Researcher: This site on a DUF4177 domain-containing protein from Prochlorococcus offers a helix with exposed isoleucines amid serines and charged side chains, next to a strand. How does a nanobody cover the greasy patch while accommodating the polar groups around it?

The target sequence is: MANTINDIDIYYAVGNSNTKRQESEIASIMKIRNAAGWKLISTTTAVVETKNQFSNLYLFWEKDI

The starting nanobody is: QVQLQESGGGTVQPGGSLKLSCSAAPEPSITVFFMGWFRQAPGQEREFVAGIFFRLGLIYYADSVKGRFTISRDNAMNAVYLQMNSVKAEDTAVYYCAARAQDEDAPEAEELSYWGQGTQVTVSS

Modeller: All the structures and binding outcomes here come from computation, and none is measured. Numbering runs sequentially along each chain, without an antibody scheme.

At the start, binder F34, F48, F53 and Y60 gather around target I32, while binder F53, L56 and L58 cover target I29. Salt bridges join binder R55 to target E25, binder D63 to target K63, and binder E111 to target K31. Each round mutates the running best and is compared with it.

Researcher: What does Q102Y+E111D, in CDR3, do in the first round?

Modeller: It is predicted to be beneficial and becomes the running best. Binder Q102 lies against target K20 and R21, whereas Y102 rests on R21 alone. The shorter D111 sits against target S24, giving up the hydrogen bond to S28 and the salt bridge to K31. Binder R55 and L56 also gain contacts with target Y12. An aromatic ring suits an arginine neighbour, but neither mutation can be credited separately.

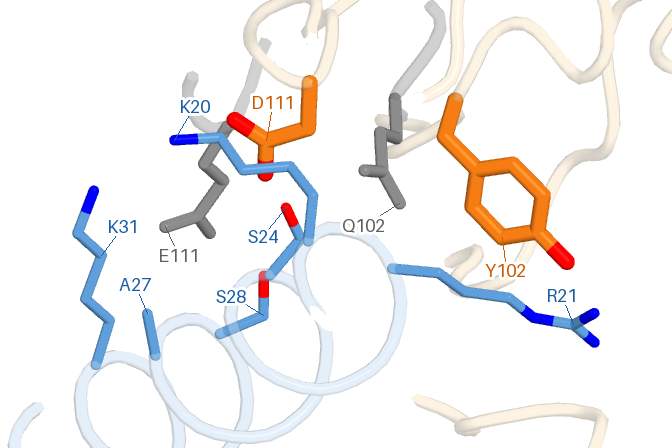
Q102Y+E111D, with old side chains in gray, new ones in orange, and target residues including K20, R21, S24, S28 and K31 in blue. Dashes in these pictures mark polar contacts in a single prediction; some don't hold up in repeat predictions, and the text doesn't count them.

Researcher: What about F53Y, in CDR2?

Modeller: The predicted effect is strongly negative. Binder F53 lies across target S28, I29 and I32, and the mutant cannot be placed reliably on the target. The added hydroxyl may be hard to accommodate in this largely nonpolar spot with its present neighbours.

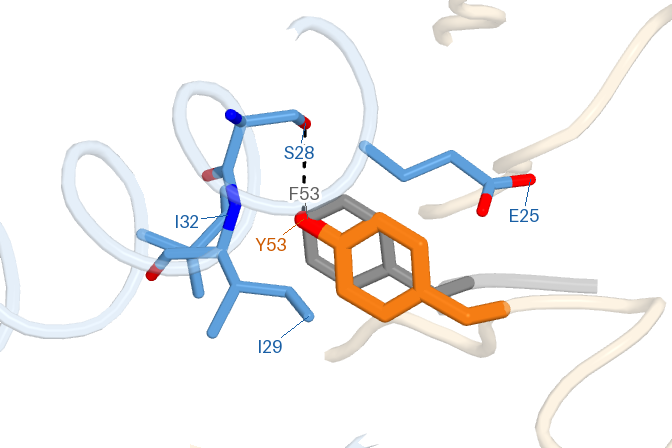
F53Y beside target E25, S28, I29 and I32.

Researcher: And F53L+E110S?

Modeller: That pair is predicted to be deleterious. Binder L53 meets target E25 and I29 but leaves S28 and I32, and binder S110 cannot keep the glutamate's salt bridge to target K20. Binder F48 also loses target A35, and binder L58 loses target I29. Either reduced coverage or the missing charge could be responsible.

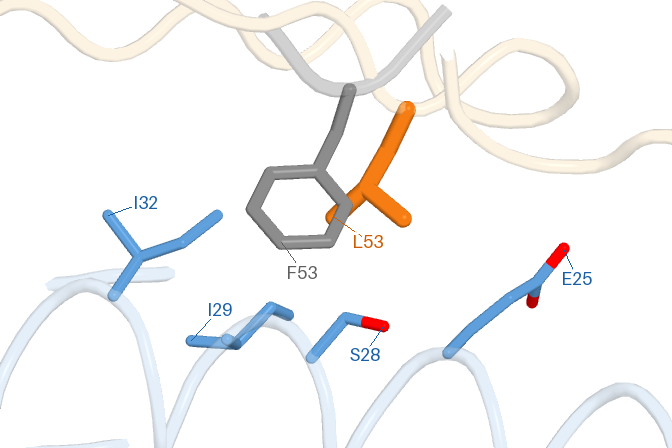
F53L with target E25, S28, I29 and I32.

Researcher: How does Y60W, in CDR2, fare?

Modeller: It is predicted to be strongly deleterious. Binder Y60 hydrogen-bonds to target D9 and lies against I32 and R33. With tryptophan, no trustworthy arrangement of the complex emerges. The double ring may be too bulky for this space between strand and helix.

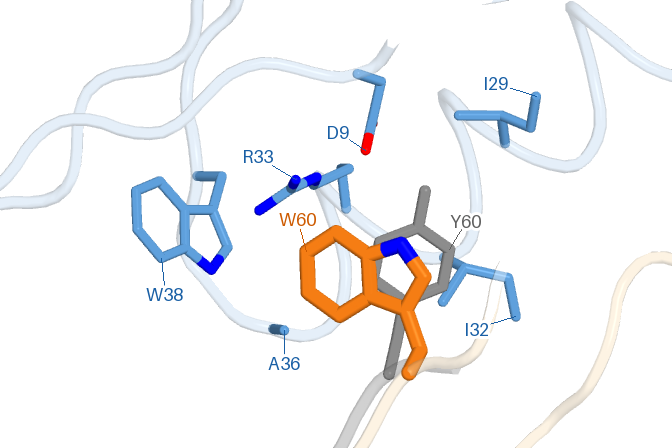
Y60W among target D9, I29, I32, R33, A36 and W38.

Researcher: What happens with E108D, in CDR3?

Modeller: The prediction is neutral, so E108 stays. Both acids only graze target K20, so shortening the side chain probably changes little at the interface.

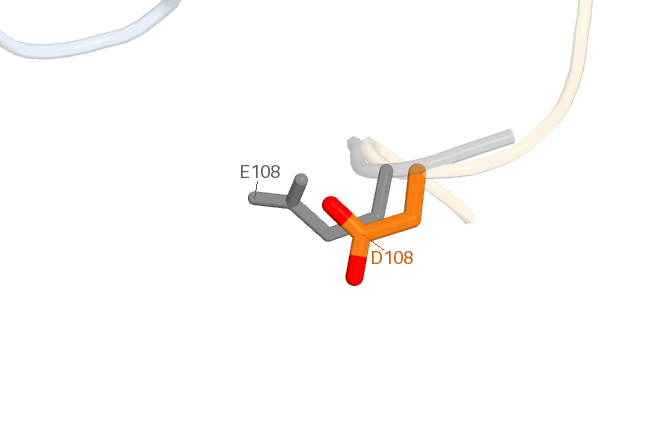
E108D, with no target residue near enough to be drawn.

Researcher: What comes of F53Q+E110P?

Modeller: A strongly negative effect is predicted, with no dependable bound structure. Glutamine replaces the ring covering target I29 and I32 with a polar amide. Proline removes the salt bridge to target K20 and restricts the CDR3 backbone. Either could do harm, and this round cannot separate them.

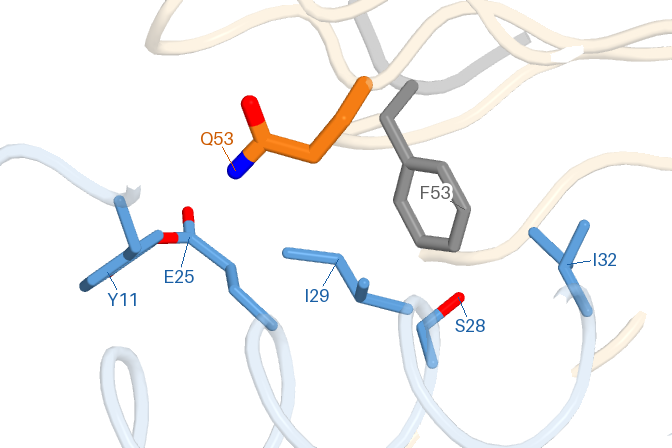
F53Q near target Y11, E25, S28, I29 and I32.

Researcher: How about F34T+L58P, in CDR1 and CDR2?

Modeller: Together they are predicted to be strongly deleterious. In the running best, binder F34 touches target I32 and binder L58 touches target I29. The mutant's placement is uncertain, but both replacements offer less hydrophobic surface, and proline might also distort CDR2.

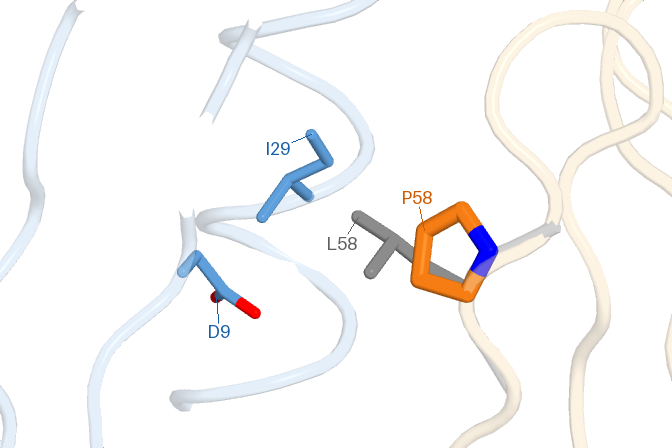
L58P beside target D9 and I29.

Researcher: And Y60G+P107S?

Modeller: The predicted effect is strongly negative, and the new contacts cannot be modelled with confidence. Glycine removes the side chain that meets target D9, I32 and R33. Binder P107, in CDR3, has a backbone hydrogen bond to target N18, and serine may loosen that loop. The blame could lie with either mutation.

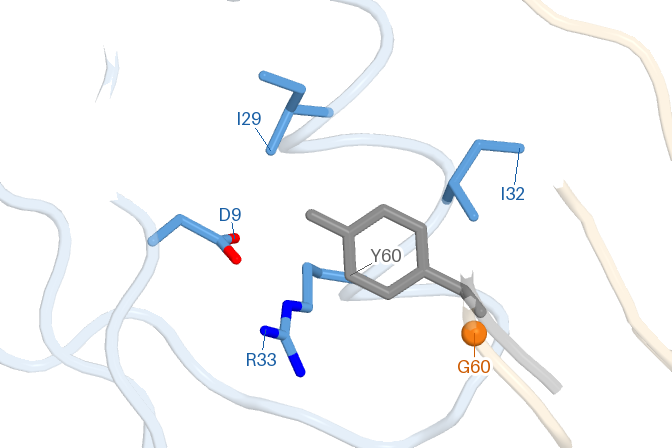
Y60G with target D9, I29, I32 and R33.

Researcher: What does F34Y do?

Modeller: This mutation is predicted to be beneficial and is carried forward. Binder Y34 keeps the ring's contact with target I32, and the binder's framework residue F38 now reaches I32 too. The hydroxyl shows no hydrogen bond to the target, so the gain may come from enclosing that isoleucine more fully.

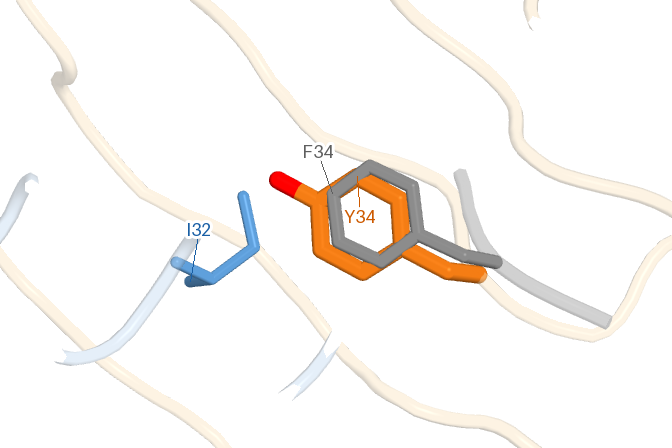
F34Y next to target I32.

Researcher: What about Y60I+P107D?

Modeller: The predicted effect is positive, and both join the running best. Binder I60 keeps contact with target R33 but gives up I32 and the hydrogen bond to D9. Binder D107 only brushes target K20, as the proline does by this stage. Elsewhere, binder L58 gains target D9, binder R100 gains target I32, and the backbone of binder A106 hydrogen-bonds to target K20.

A compact hydrophobic side chain at 60 may let its neighbours settle closer, though its share of the gain is not isolated. The tyrosine's hydrogen bond is dispensable in this combination.

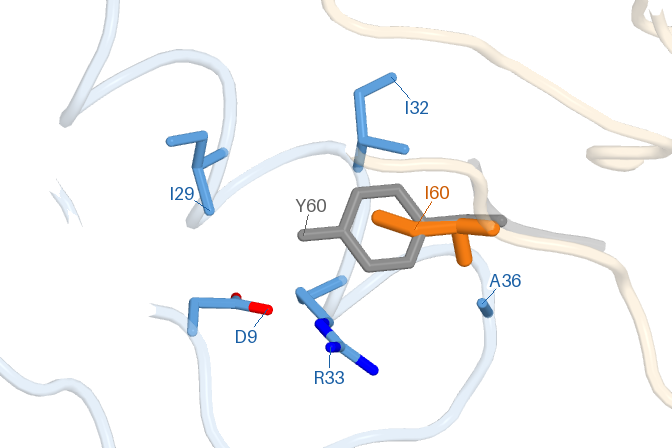
Y60I among target D9, I29, I32, R33 and A36.

Researcher: How does F53Y behave on this background?

Modeller: It is predicted to be strongly deleterious. Binder Y53 retains the contacts with target S28, I29 and I32, adds E25, and hydrogen-bonds to S28 and to the backbone of S28 and I29. Those contacts do not explain the loss. One possibility is that burying the hydroxyl costs more than it returns, since a helical backbone already has hydrogen-bond partners.

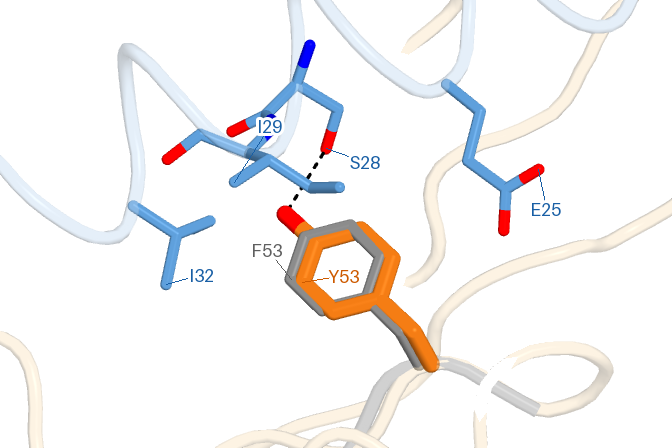
F53Y against target E25, S28, I29 and I32.

Researcher: And T31D, in CDR1?

Modeller: It is predicted to be neutral and is not kept. Binder T31 scarcely reaches target R21, while D31 forms a salt bridge with it. At the rim of an interface, competition from water may leave such a pair with little net value.

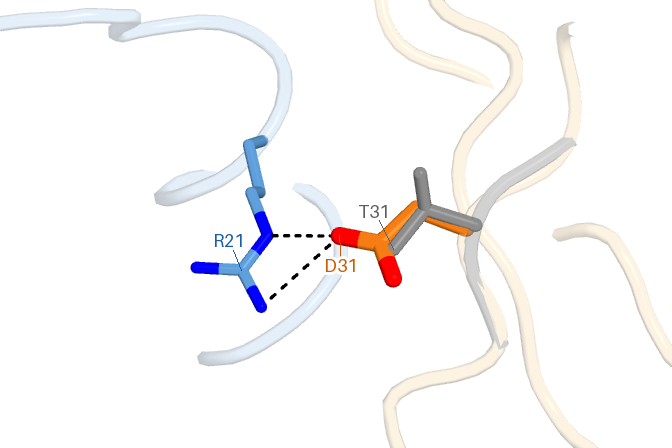
T31D beside target R21.

Researcher: What is the outcome of F53Y+R100H?

Modeller: The pair is predicted to be neutral, leaving the running best unchanged. Binder Y53 again hydrogen-bonds to target S28 and I29, but no longer touches I32. In CDR3, binder H100 keeps the arginine's hydrogen bond to target S28 and its contacts with S28 and I32.

Since F53Y alone is predicted to be very costly on the same background, R100H appears to offset it. Both positions meet the same stretch of helix, so the smaller histidine may leave the tyrosine more room.

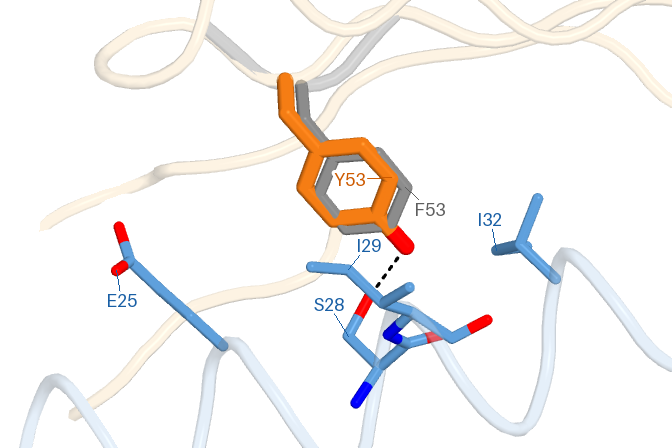
F53Y alongside target E25, S28, I29 and I32.

Researcher: And F53Y+R55H?

Modeller: Here the predicted effect is strongly negative. Binder R55 hydrogen-bonds to target Y11 and the Y12 backbone and pairs with E25, linking strand and helix. H55 retains only a faint contact with E25. Binder Y53 makes its hydrogen bonds to the helix, while binder D111 replaces R100 in resting against target S28. Losing the R55 network looks costly, but F53Y alone could account for the outcome.

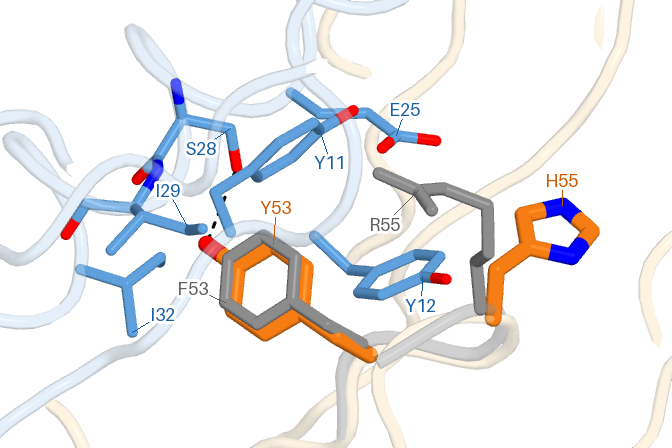
F53Y+R55H with target Y11, Y12, E25, S28, I29 and I32.

Researcher: What does R100S do by itself?

Modeller: The prediction is neutral, and R100 remains. Serine keeps a hydrogen bond to target S28 while losing the arginine's broader contact with S28 and I32. Histidine also makes that bond, which suggests that a polar group may be enough here, without length or positive charge.

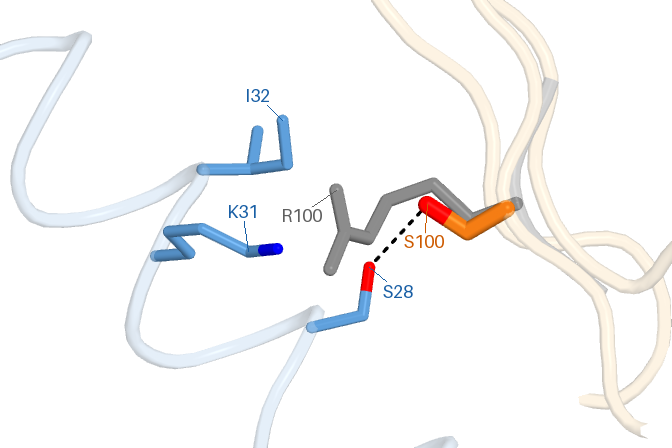
R100S near target S28, K31 and I32.

Researcher: How about F53W+A109P?

Modeller: This combination is predicted to be deleterious. Binder W53 still covers target S28, I29 and I32 and adds a hydrogen bond to S28. In CDR3, P109 only skims target K20 and E23, where alanine sits snugly. Binder R100 loses its bond to target S28 and its contact with I32, and binder E110 loses a backbone hydrogen bond to target S24. Either the larger ring or the proline could be displacing CDR3.

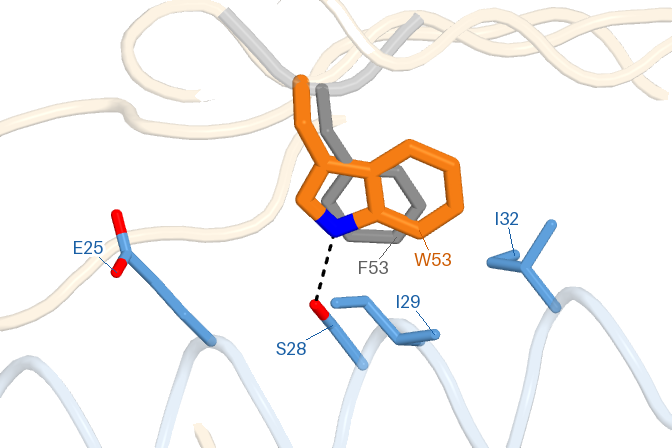
F53W beside target E25, S28, I29 and I32.

Researcher: What follows from F53Y+E108G?

Modeller: A strongly negative effect is predicted. Binder position 108 stays marginal to target K20, and binder Y53 again hydrogen-bonds to the helix. Binder E104 gains a salt bridge to target R21, but binder R100 loses its bond to target S28 and contact with I32, and binder A106 loses its bond to target K20. The tyrosine is a sufficient explanation, so the glycine's own effect is unclear.

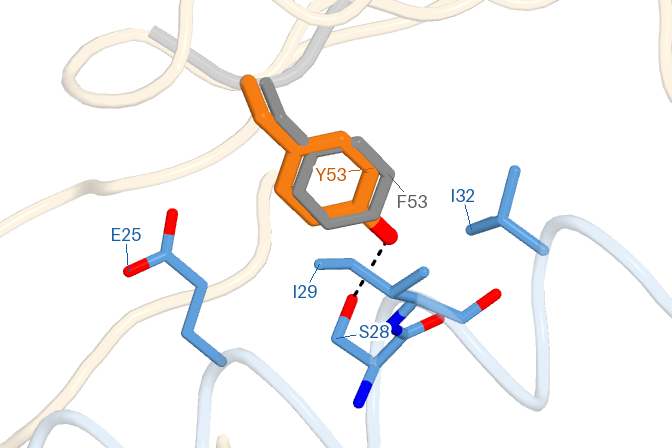
F53Y near target E25, S28, I29 and I32.

Researcher: And F33L+F53Y?

Modeller: The pair is predicted to be strongly deleterious. In CDR1, binder F33 spans target S24, E25 and S28, whereas L33 meets R21 and E25. Binder Y53 repeats its hydrogen bonds, binder E104 pairs with target R21, and binder A106 loses its bond to target K20. With F53Y present, this round says little about leucine itself.

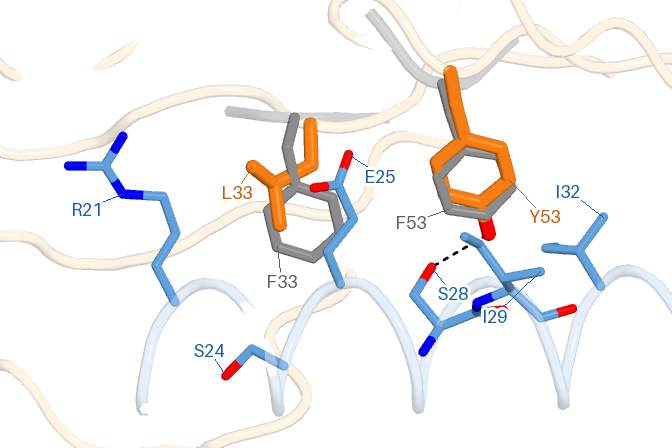
F33L+F53Y with target R21, S24, E25, S28, I29 and I32.

Researcher: Which design is best overall?

Modeller: It carries F34Y+Y60I+Q102Y+P107D+E111D. Its predicted binding is far better than that of the starting nanobody, and its interface is modelled with confidence. In this complex, binder D111 forms the salt bridge to target K31 that is absent when the mutation first appears.

Its sequence is: QVQLQESGGGTVQPGGSLKLSCSAAPEPSITVFYMGWFRQAPGQEREFVAGIFFRLGLIIYADSVKGRFTISRDNAMNAVYLQMNSVKAEDTAVYYCAARAYDEDADEAEDLSYWGQGTQVTVSS

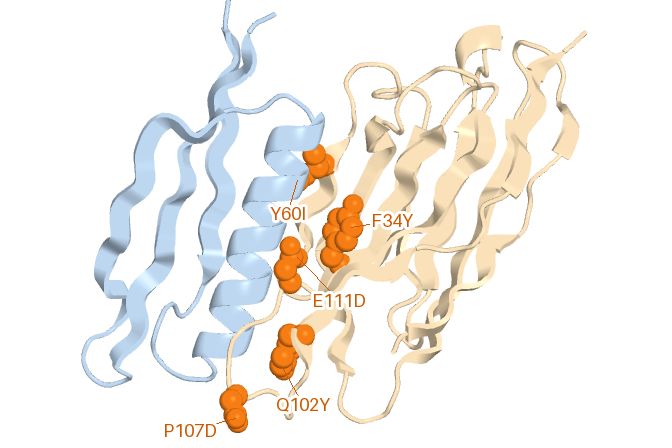
The whole final complex, with the target in pale blue, the binder in pale orange, and side chains that differ from the start as orange spheres.

Researcher: So what does this target want from a binder?

Modeller: The predictions favor a hydrophobic cover over target I29 and I32, built from binder F53, Y34, F38, F48 and L58. No replacement tried improves on phenylalanine at 53, while tyrosine at 34 is the only gain traced to a single mutation. Isoleucine at 60, against target R33, and tyrosine at 102, against target R21, are favored within their respective pairs.

Around that core, the favored design keeps complementary charges: binder R55 with target E25, binder D63 with target K63, and binder D111 with target K31. Binder position 100 offers a hydrogen bond to target S28, for which serine serves about as well as arginine.

The predictions argue against tryptophan at binder position 60, and against tyrosine at 53 while R100 is present. Pairs that strip away core side chains or introduce proline also fare poorly, though their individual costs are unresolved. Extra polar contacts are no guarantee of better predicted binding, so the favored approach is to keep the isoleucines covered and judge each added polar group together with its neighbours.